# Designing a helical minibinder against a Bacillales transcriptional regulatory protein

The site on this transcriptional regulatory protein from Bacillales poses a problem of mixed chemistry. Aliphatic and aromatic side chains lie among acids, lysines and exposed loop backbone, so a binder must cover nonpolar surface without stranding the polar groups around it. The starting design has 82 residues and meets the site with its first and third helices. All structures and reported effects on binding come from computation, not experiment.

Target sequence: MIIVGTVEDEPLVTKFHQKYVEMLEGFQWAGSATTLSEGKSLVTNTEMDVLLLDVYLEKENGLELLRHIRNLDIDVDVILVTSANDHETVRIGERLGVVDYLVKPFTFQRFHEAMFRYQRLVSDQPTLYSQHELDRRLHNSDYDLDGDLPKGITKETALRILHAFHHNNEWYTAAELSTMTNISHVSLRKYLRFFVEKKWLEKDLTYQPSGRPVQHYLLSSQGKQLLQT

Starting binder: DNEEIQKEIYEFVREFVEELLEEIEDANKEELDEIKKALKTLARILEKVIKEFGFDPSSEDISEALYMIQLLLDLVDELKEQ

Predicted structure:
């Protein structure tokens, strides 16, 4: 069950968004906010998986809430709902790790497609990825840490995850890293995929006592050098 | 002045859409068709007003007005398919 919140300054639009969410199987409405201040309280006090965030909030800029969320490392995915589709707004959204954009006005069909795509992303996360699956997921973009980063990846969070390895030189599962970093499994898996592709992490299979293989990660020599600068 | 006219358009459309939204809860298919026709007429009139006065469709008030119309049109279509 994916839990959805919204930040939208027009209550009538919120009523429509709530109806749209409730029409989708597998989604649950968490609540809404109409101002930045209410939005900050909403994301802090309400468990949710994804926030529909309007960039235009009367006399306020919704991107300030997005910055707040990332600065405090609040574990919520963000979909921007906006008339503001200029290059700068899109660039800021990408740098701050939004999952998708819905440019107003959009149809229910476009909304359904965005939410369904998000649902598949969070539901179809295998415990292990084959090399072929990783190649298919990563072929859309090639970025490094100092340049353009893939959607949903920020430099601050990347460094936080990589620093979790720094003093231990130990292998960790995604679950252990999630606990150590307090980053959601969905977000963390995006970073681990990226780090393995860049050769900053090594991965290997180990067998649990049950006989089931589990993927483990280790900071590589290249990853250690990255952190020294 | 143009900002005031755009705000008046927004408030009119919001009020109109809100009233129609309340009507759809118990609407039959014929009533949904009439609501859809009214919304299409409103959208066409609004597009004509935007062009005649040179309003920016991406302005906050105009874009929200157009969005509210689209939201209700889509909801009507979904209800008709049930």
């Amino acid at each position: 069950m994916i839990i959805v919140g919204t930040v939208e300054d027009e209550p009538l639009v919120t009523k429509f968004h709530q109806k749209y969410v409730e029409m989708l199987e597998g989604f649950q409405w968490a609540g809404s906010a109409t101002t930045l201040s209410e939005g900050k309280s909403l994301v802090t006090n309400t468990e949710m998986d994804v926030l529909l965030l309007d960039v235009y909030l009367e006399k306020e800029n919704g991107l300030e809430l997005l910055r707040h969320i990332r600065n405090l490392d609040i574990d919520v995915d963000v979909i921007l709902v906006t008339s503001a589709n200029d290059h700068e707004t899109v660039r800021i959204g990408e740098r701050l790790g939004v999952v998708d954009y819905l440019v107003k006005p959009f149809t229910f069909q476009r909304f359904h497609e965005a939410m369904f795509r998000y649902q598949r992303l969070v539901s179809d996360q295998p415990t292990l990825y084959s090399q072929h699956e990783l190649d298919r997921r990563l072929h859309n973009s090639d970025y490094d840490l100092d340049g353009d980063l893939p959607k949903g990846i920020t430099k601050e969070t990347a460094l936080r995850i990589l620093h979790a390895f720094h003093h231990n030189n130990e292998w960790y599962t995604a679950a252990e890293l999630s606990t150590m970093t307090n980053i959601s499994h969905v977000s963390l898996r995006k970073y681990l995929r990226f780090f393995v592709e860049k050769k900053w992490l090594e991965k290997d299979l180990t067998y649990q006592p049950s006989g089931r293989p589990v993927q483990h990660y280790l900071l590589s020599s290249q990853g250690k050098q990255l952190l020294q600068t | 002045d143009n900002e005031e006219i755009q705000k008046e358009i927004y408030e009119f459309v919001r009020e109109f859409v809100e009233e129609l939204l309340e009507e759809i809860e118990d609407a039959n298919k014929e009533e949904l068709d009439e609501i859809k026709k009214a919304l299409k007429t409103l959208a066409r009139i609004l597009e004509k007003v935007i062009k005649e006065f040179g309003f920016d469709p991406s302005s906050e008030d105009i874009s929200e007005a157009l969005y509210m119309i689209q939201l209700l049109l889509d909801l009507v279509d979904e209800l008709k398919e049930q």

Each mutant is built on and compared with the reference, the best design up to that point. Mutated positions always belong to the binder.

## 1. Tyr10Asp + Val17Arg + Gln70Phe

Tyr10 hydrogen-bonds to target Glu10, Val17 rests on target Leu12 and Phe16, and Gln70 grazes target Tyr20, Phe106 and Thr107. The mutant ranks far worse and is dropped. It has no reliable pose, but an acid beside target Glu10 and a charge on a hydrophobic patch are both plausible liabilities.

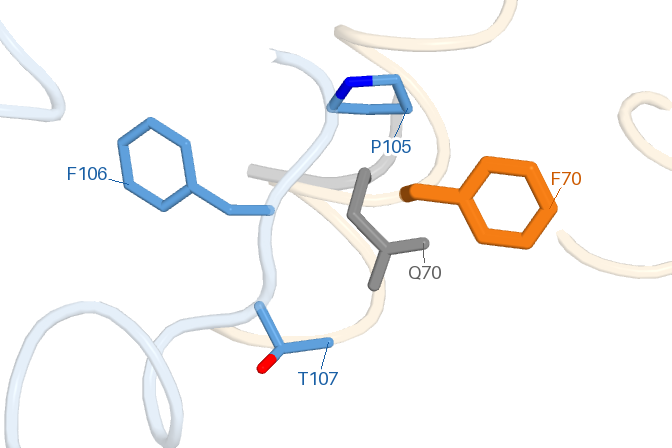
Gln70Phe laid onto the earlier pose near target Pro105, Phe106 and Thr107, with the old side chain gray, the new one orange and target residues blue. Each close-up shows one of several predicted models, with close polar atoms joined by dashes; the discussion ignores those that don't recur across predictions.

## 2. Tyr67Phe + Met68Ile

Tyr67 lies against target Val13, His17 and the Lys104–Phe106 loop, hydrogen-bonding to His17, while Met68 touches target Leu12 and Val13. The pair is predicted to be neutral, and the reference stands. Phe67 gives up His17 but keeps the other contacts, and Ile68 reaches only Leu12. The tyrosine hydroxyl appears dispensable.

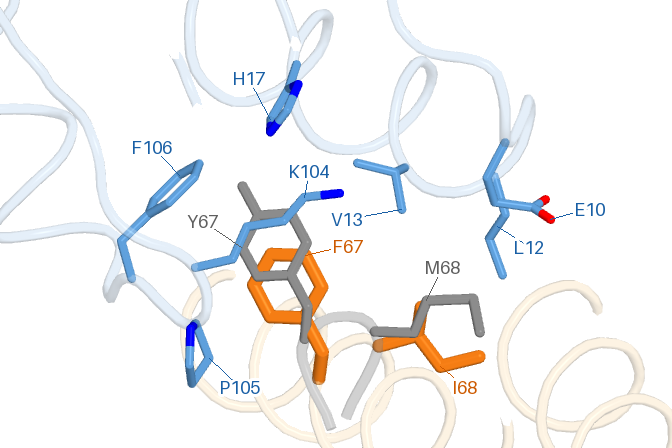
Tyr67Phe + Met68Ile with target Leu12, Val13, His17 and Lys104–Phe106.

## 3. Leu71Gln

Leu71 sits among target Val13, Phe16 and Tyr20, with a backbone hydrogen bond to Tyr20. The mutation is predicted to be strongly deleterious and is discarded. No dependable pose emerges, perhaps because a polar amide is poorly suited to this nonpolar center.

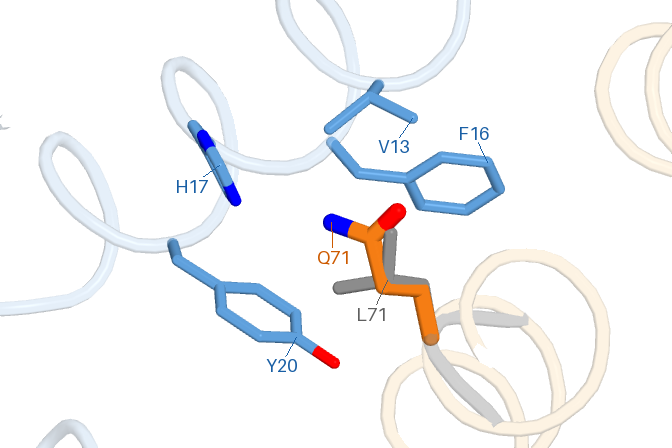
Leu71Gln laid onto the earlier pose near target Val13, Phe16, His17 and Tyr20.

## 4. Glu64Asp + Tyr67Glu + Met68Ile

Glu64 forms a salt bridge with target Lys104, close to target Glu8 and Asp54. Tyr67 spans target Val13, His17 and Lys104–Phe106, and Met68 meets target Leu12 and Val13. This mutant is expected to be a weaker binder and is set aside. The pose shifts: Asp64 has no lasting contact, Glu67 touches only Pro105, and Ile68 only Leu12. Since Met68Ile was tolerated in mutant 2, the lost ring and salt bridge are the likelier causes.

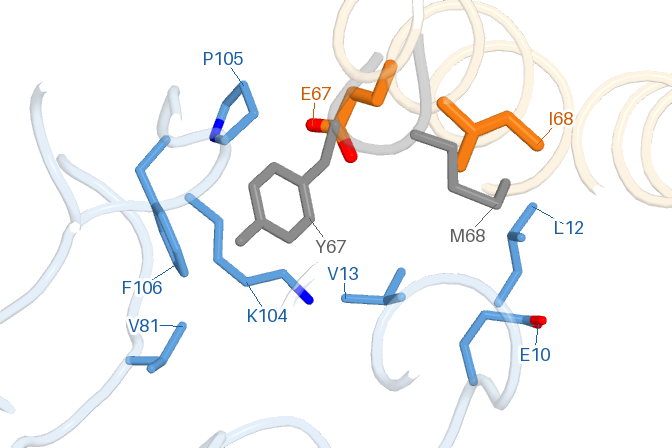
Tyr67Glu + Met68Ile with target Leu12, Val13 and Lys104–Phe106.

## 5. Leu21Phe + Tyr67Phe

Leu21 contacts target Phe16 and Lys19, and Tyr67 lies between target Val13 and the Lys104–Phe106 loop, bonded to target His17. The mutant ranks better and becomes the reference. Phe21 meets target Lys15 and Phe16, Phe67 again lets go of His17, and binder Leu75 picks up target Tyr20. A larger ring at 21 may cover Phe16 better, although neither mutation is tested alone.

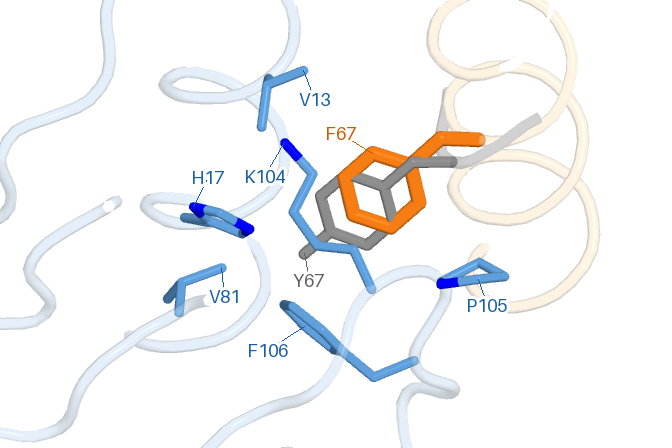
Tyr67Phe with target Val13, His17, Val81 and Lys104–Phe106.

## 6. Leu72Met

Leu72 leans on target Phe16. The substitution is expected to enhance affinity and is carried forward. Met72 touches the same residue, so the contacts do not explain the gain, though a flexible thioether may fit the ring more closely.

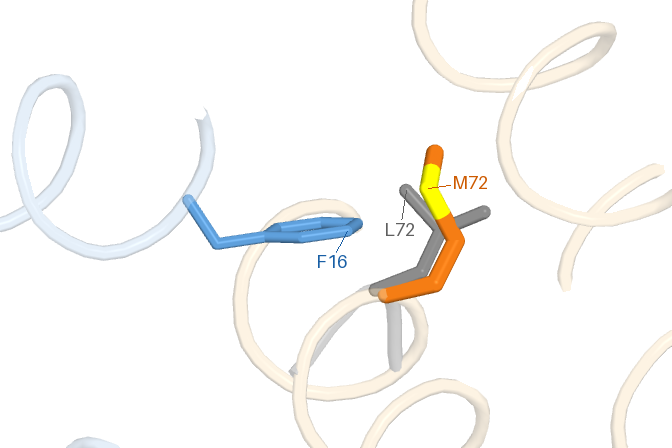
Leu72Met beside target Phe16, with the old binder laid onto the new pose.

## 7. Leu71Gln

In the current reference, Leu71 still contacts target Val13, Phe16 and Tyr20. Glutamine is predicted to be harmful here, so leucine stays. Gln71 keeps Phe16 and the backbone hydrogen bond to Tyr20, but loses its packing against Val13 and Tyr20. That loss of nonpolar cover probably accounts for the cost.

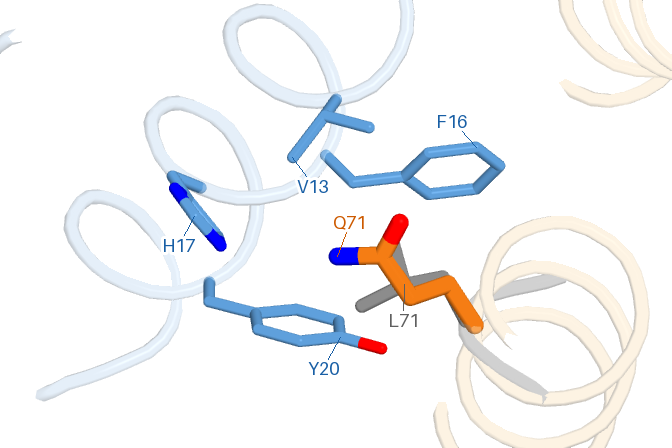
Leu71Gln with target Val13, Phe16, His17 and Tyr20.

## 8. Glu11Lys + Asp74Gln

Glu11 has no persistent target contact. Asp74 touches target Thr107 and Phe108 and hydrogen-bonds to the Phe108 backbone. The mutant ranks worse and is not kept. Lys11 also stays clear of the target, while Gln74 retains the hydrogen bond and Thr107 but no longer lies against Phe108. A short carboxylate may suit this backbone site better than a longer, neutral amide.

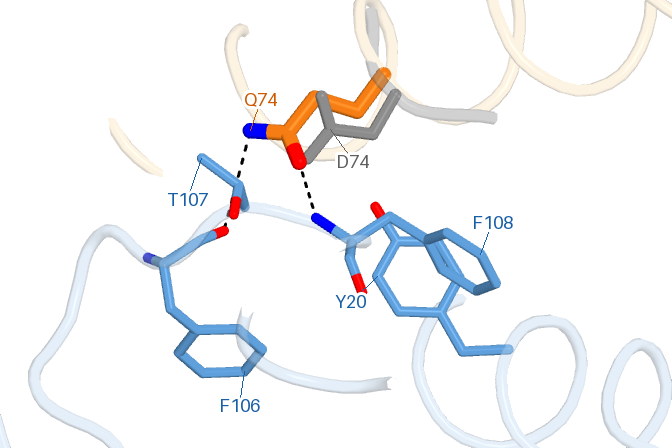
Asp74Gln with target Tyr20 and Phe106–Phe108.

## 9. Tyr10Phe + Asp74Pro

Tyr10 hydrogen-bonds to target Glu10, and Asp74 to the backbone of target Phe108. Together the mutations are expected to reduce affinity sharply, and both are dropped. The complex cannot be modelled with confidence. Neither new side chain can hydrogen-bond, and proline may also distort the third helix.

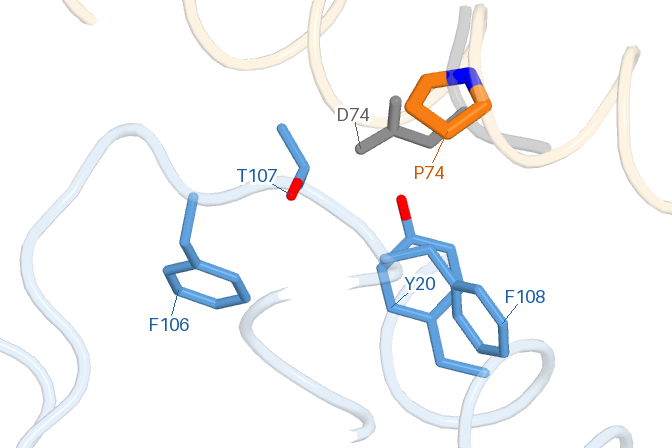
Asp74Pro with target Tyr20 and Phe106–Phe108.

## 10. Asp33Lys + Asp74Arg

Asp33, on the second helix, makes no regular target contact, whereas Asp74 sits against target Thr107 and Phe108. A much weaker binder is expected, and the reference is unchanged. The pose is uncertain. Arg74 is the likelier cause, being bulky and unable to accept a hydrogen bond from a backbone NH through its side chain.

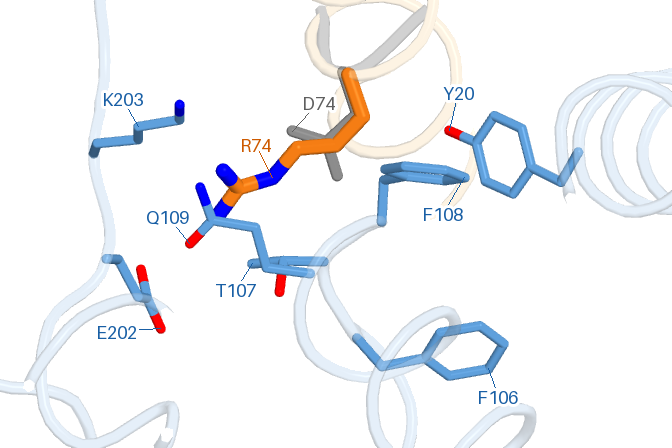
Asp74Arg laid onto the earlier pose near target Tyr20 and Phe106–Gln109.

## 11. Glu18Leu + Leu71Gln

Glu18 touches target Leu12 and pairs with target Lys15, while Leu71 covers target Val13, Phe16 and Tyr20. The combination ranks far worse and is discarded. Leu18 contacts Leu12 and Lys15 without the salt bridge, and Gln71 keeps only Phe16 and the backbone bond to Tyr20. Binder Phe67 also loses Val13, and Asp74 its packing on target Phe108, suggesting a general loosening of the third helix.

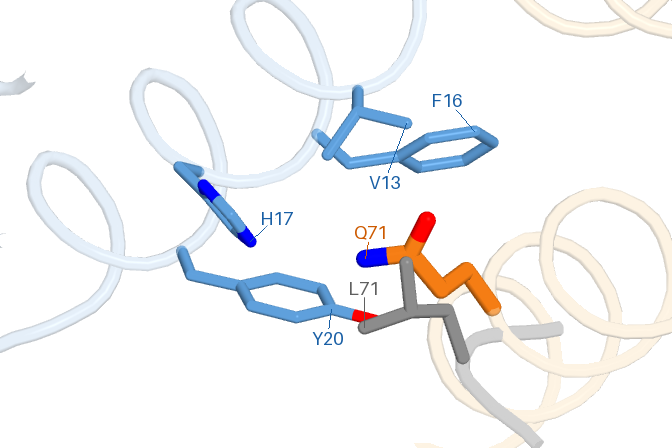
Leu71Gln with target Val13, Phe16, His17 and Tyr20.

## 12. Glu60Lys + Leu71Gln + Asp74Gln

Glu60 has no stable target partner, Leu71 lies on target Val13, Phe16 and Tyr20, and Asp74 bonds to the backbone of target Phe108. The set is predicted to be very harmful and is not adopted. Lys60 only brushes target Asp9 and Glu58. Gln71 adds a hydrogen bond to Tyr20 but packs only against Phe16, and Gln74 keeps just target Thr107. The new bond apparently cannot repay these losses.

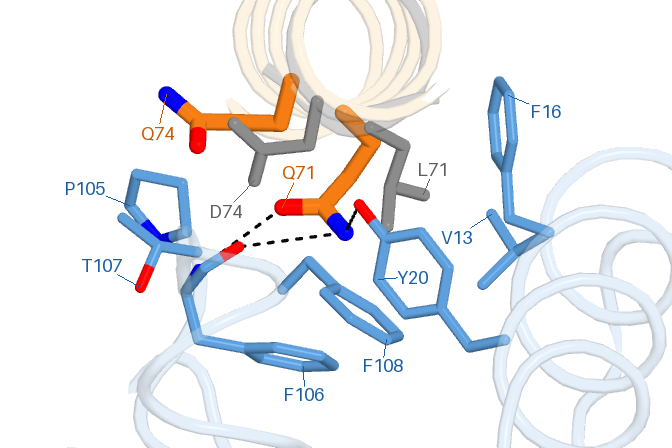
Leu71Gln + Asp74Gln with target Val13, Phe16, Tyr20 and Pro105–Phe108.

## 13. Glu18Lys + Asp74Ala + Leu79Lys

Glu18 pairs with target Lys15, Asp74 bonds to target Phe108, and Leu79 has no sustained target contact. This mutant ranks far worse, leaving the reference in place. Lys18 touches only target Leu12, Ala74 scarcely reaches target Tyr20 and Phe108, and Lys79 stays off the interface. The missing backbone bond and a positive charge near Lys15 could both contribute.

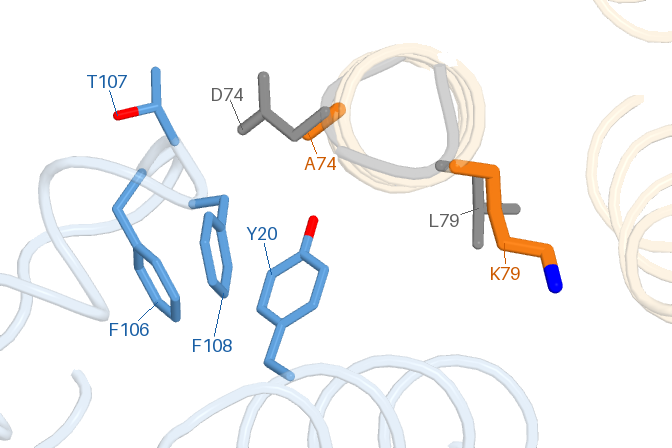
Asp74Ala + Leu79Lys with target Tyr20 and Phe106–Phe108.

## 14. Glu18Leu + Met68Leu + Glu78Leu

Glu18 contacts target Leu12 and Lys15, Met68 now touches target Glu10 and Leu12, and Glu78 lies against target Met23 and Phe108. The mutations are predicted to be beneficial together and form the new reference. Leu18 and Leu68 each rest on Leu12, while Leu78 adds target Tyr20 to Met23 and Phe108. Replacing an acid on that nonpolar patch is a plausible source of the gain, though it is not isolated. The salt bridge to Lys15 seems expendable.

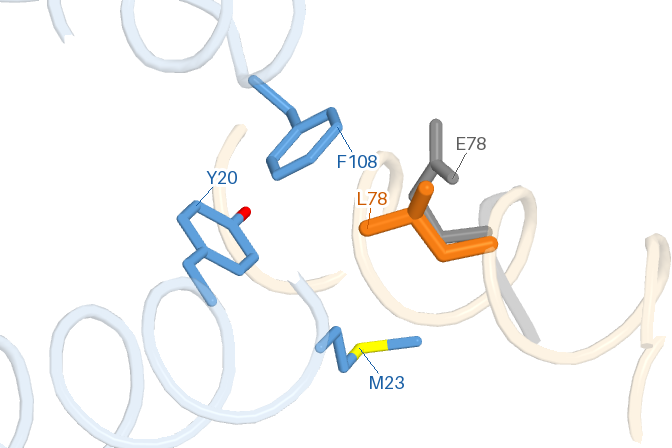
Glu78Leu with target Tyr20, Met23 and Phe108.

## 15. Glu60Lys + Leu71Gln + Asp74Gln

In this reference, Glu60 remains off the interface, Leu71 covers target Val13, Phe16 and Tyr20, and Asp74 holds target Thr107 and Phe108. The mutant is expected to reduce affinity and is dropped. Lys60 finds no steady partner. Both glutamines hydrogen-bond to Tyr20, and Gln74 preserves the aspartate's contacts. However, Gln71 packs only against Phe16 and binder Phe67 loses target Phe106, so polar bonds again seem a poor trade for nonpolar contact.

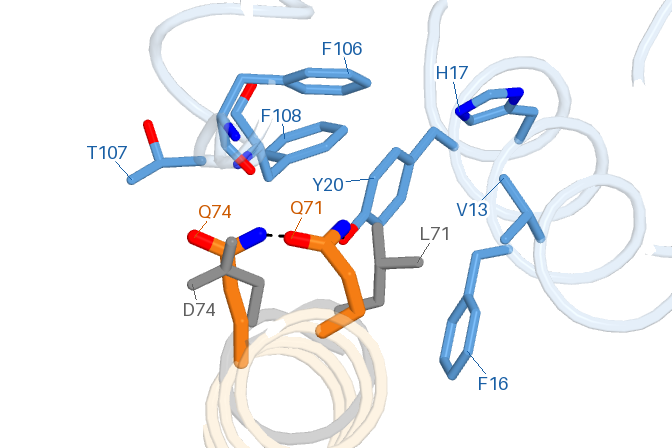
Leu71Gln + Asp74Gln with target Val13, Phe16, Tyr20 and Phe106–Phe108.

## 16. Glu25Lys + Phe67Leu + Leu75Ile

Glu25 forms a salt bridge with target Lys19, Phe67 contacts target Val13 and Lys104–Phe106, and Leu75 touches target Phe16 and Lys19. The prediction is strongly deleterious, and none is retained. Without a trustworthy pose, the effects of a charge reversal, a lost ring and a β-branched side chain cannot be separated.

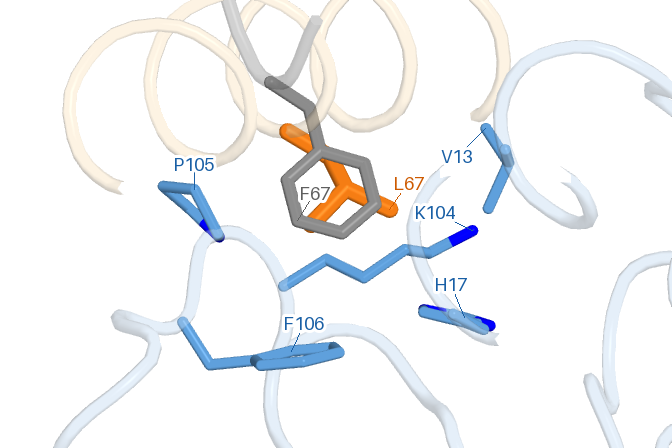
Phe67Leu with target Val13, His17 and Lys104–Phe106.

## 17. Gln70Leu + Leu71Gln + Asp74Gln

Gln70 touches target Thr107, Leu71 sits on target Val13, Phe16 and Tyr20, and Asp74 meets target Thr107 and Phe108. The mutant ranks far worse and is discarded. Leu70 contacts target Pro105 instead. Gln71 keeps Phe16 and hydrogen-bonds to Tyr20, and Gln74 still bonds to Phe108 but no longer packs against it. Binder Phe67 loses target Phe106 and Leu78 loses Tyr20, which suggests poorer packing along the helix.

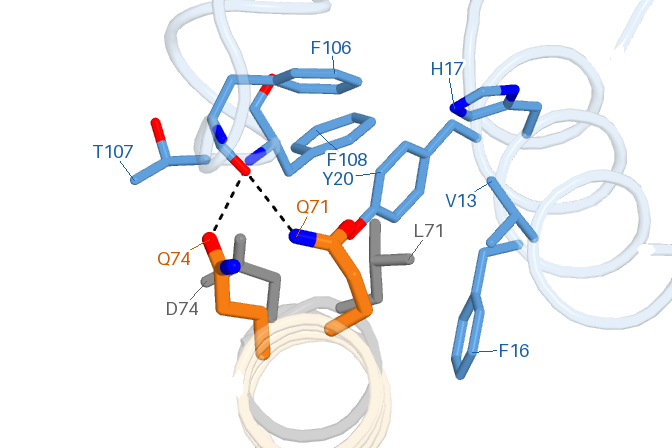
Leu71Gln + Asp74Gln with target Val13, Phe16, Tyr20 and Phe106–Phe108.

## What this target wants from a binder

The best design is mutant 14, which carries Glu18Leu + Leu21Phe + Tyr67Phe + Met68Leu + Leu72Met + Glu78Leu. It ranks far better than the start, and its interface is predicted with confidence.

Final binder: DNEEIQKEIYEFVREFVLELFEEIEDANKEELDEIKKALKTLARILEKVIKEFGFDPSSEDISEALFLIQLMLDLVDLLKEQ

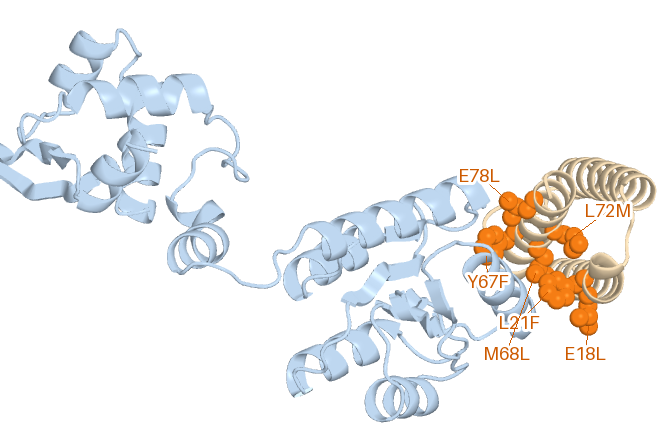
The final complex, with the target pale blue, the binder pale orange and side chains that differ from the start as orange spheres.

The predictions favor broad nonpolar cover of the target's helical face. Binder Leu71 is central, while Val17, Phe21, Met72 and Leu75 surround target Phe16. Leucines at 18 and 68 cover target Leu12, and Leu78 meets target Tyr20, Met23 and Phe108. Position 67 appears to want an aromatic ring against the target's Lys104–Phe106 loop, with no need for a hydroxyl.

Among polar residues, the predictions favor aspartate at binder position 74, facing the backbone of target Phe108. The best design also keeps Tyr10 and Arg14 at target Glu10, Glu25 at target Lys19 and Glu64 at target Lys104, although their individual value is untested.

The clearest thing to avoid is glutamine at 71, which ranks worse in every background tried. Every mutant that replaces Asp74, removes the ring at 67 or puts lysine opposite target Lys15 or Lys19 also ranks worse, though always alongside other mutations.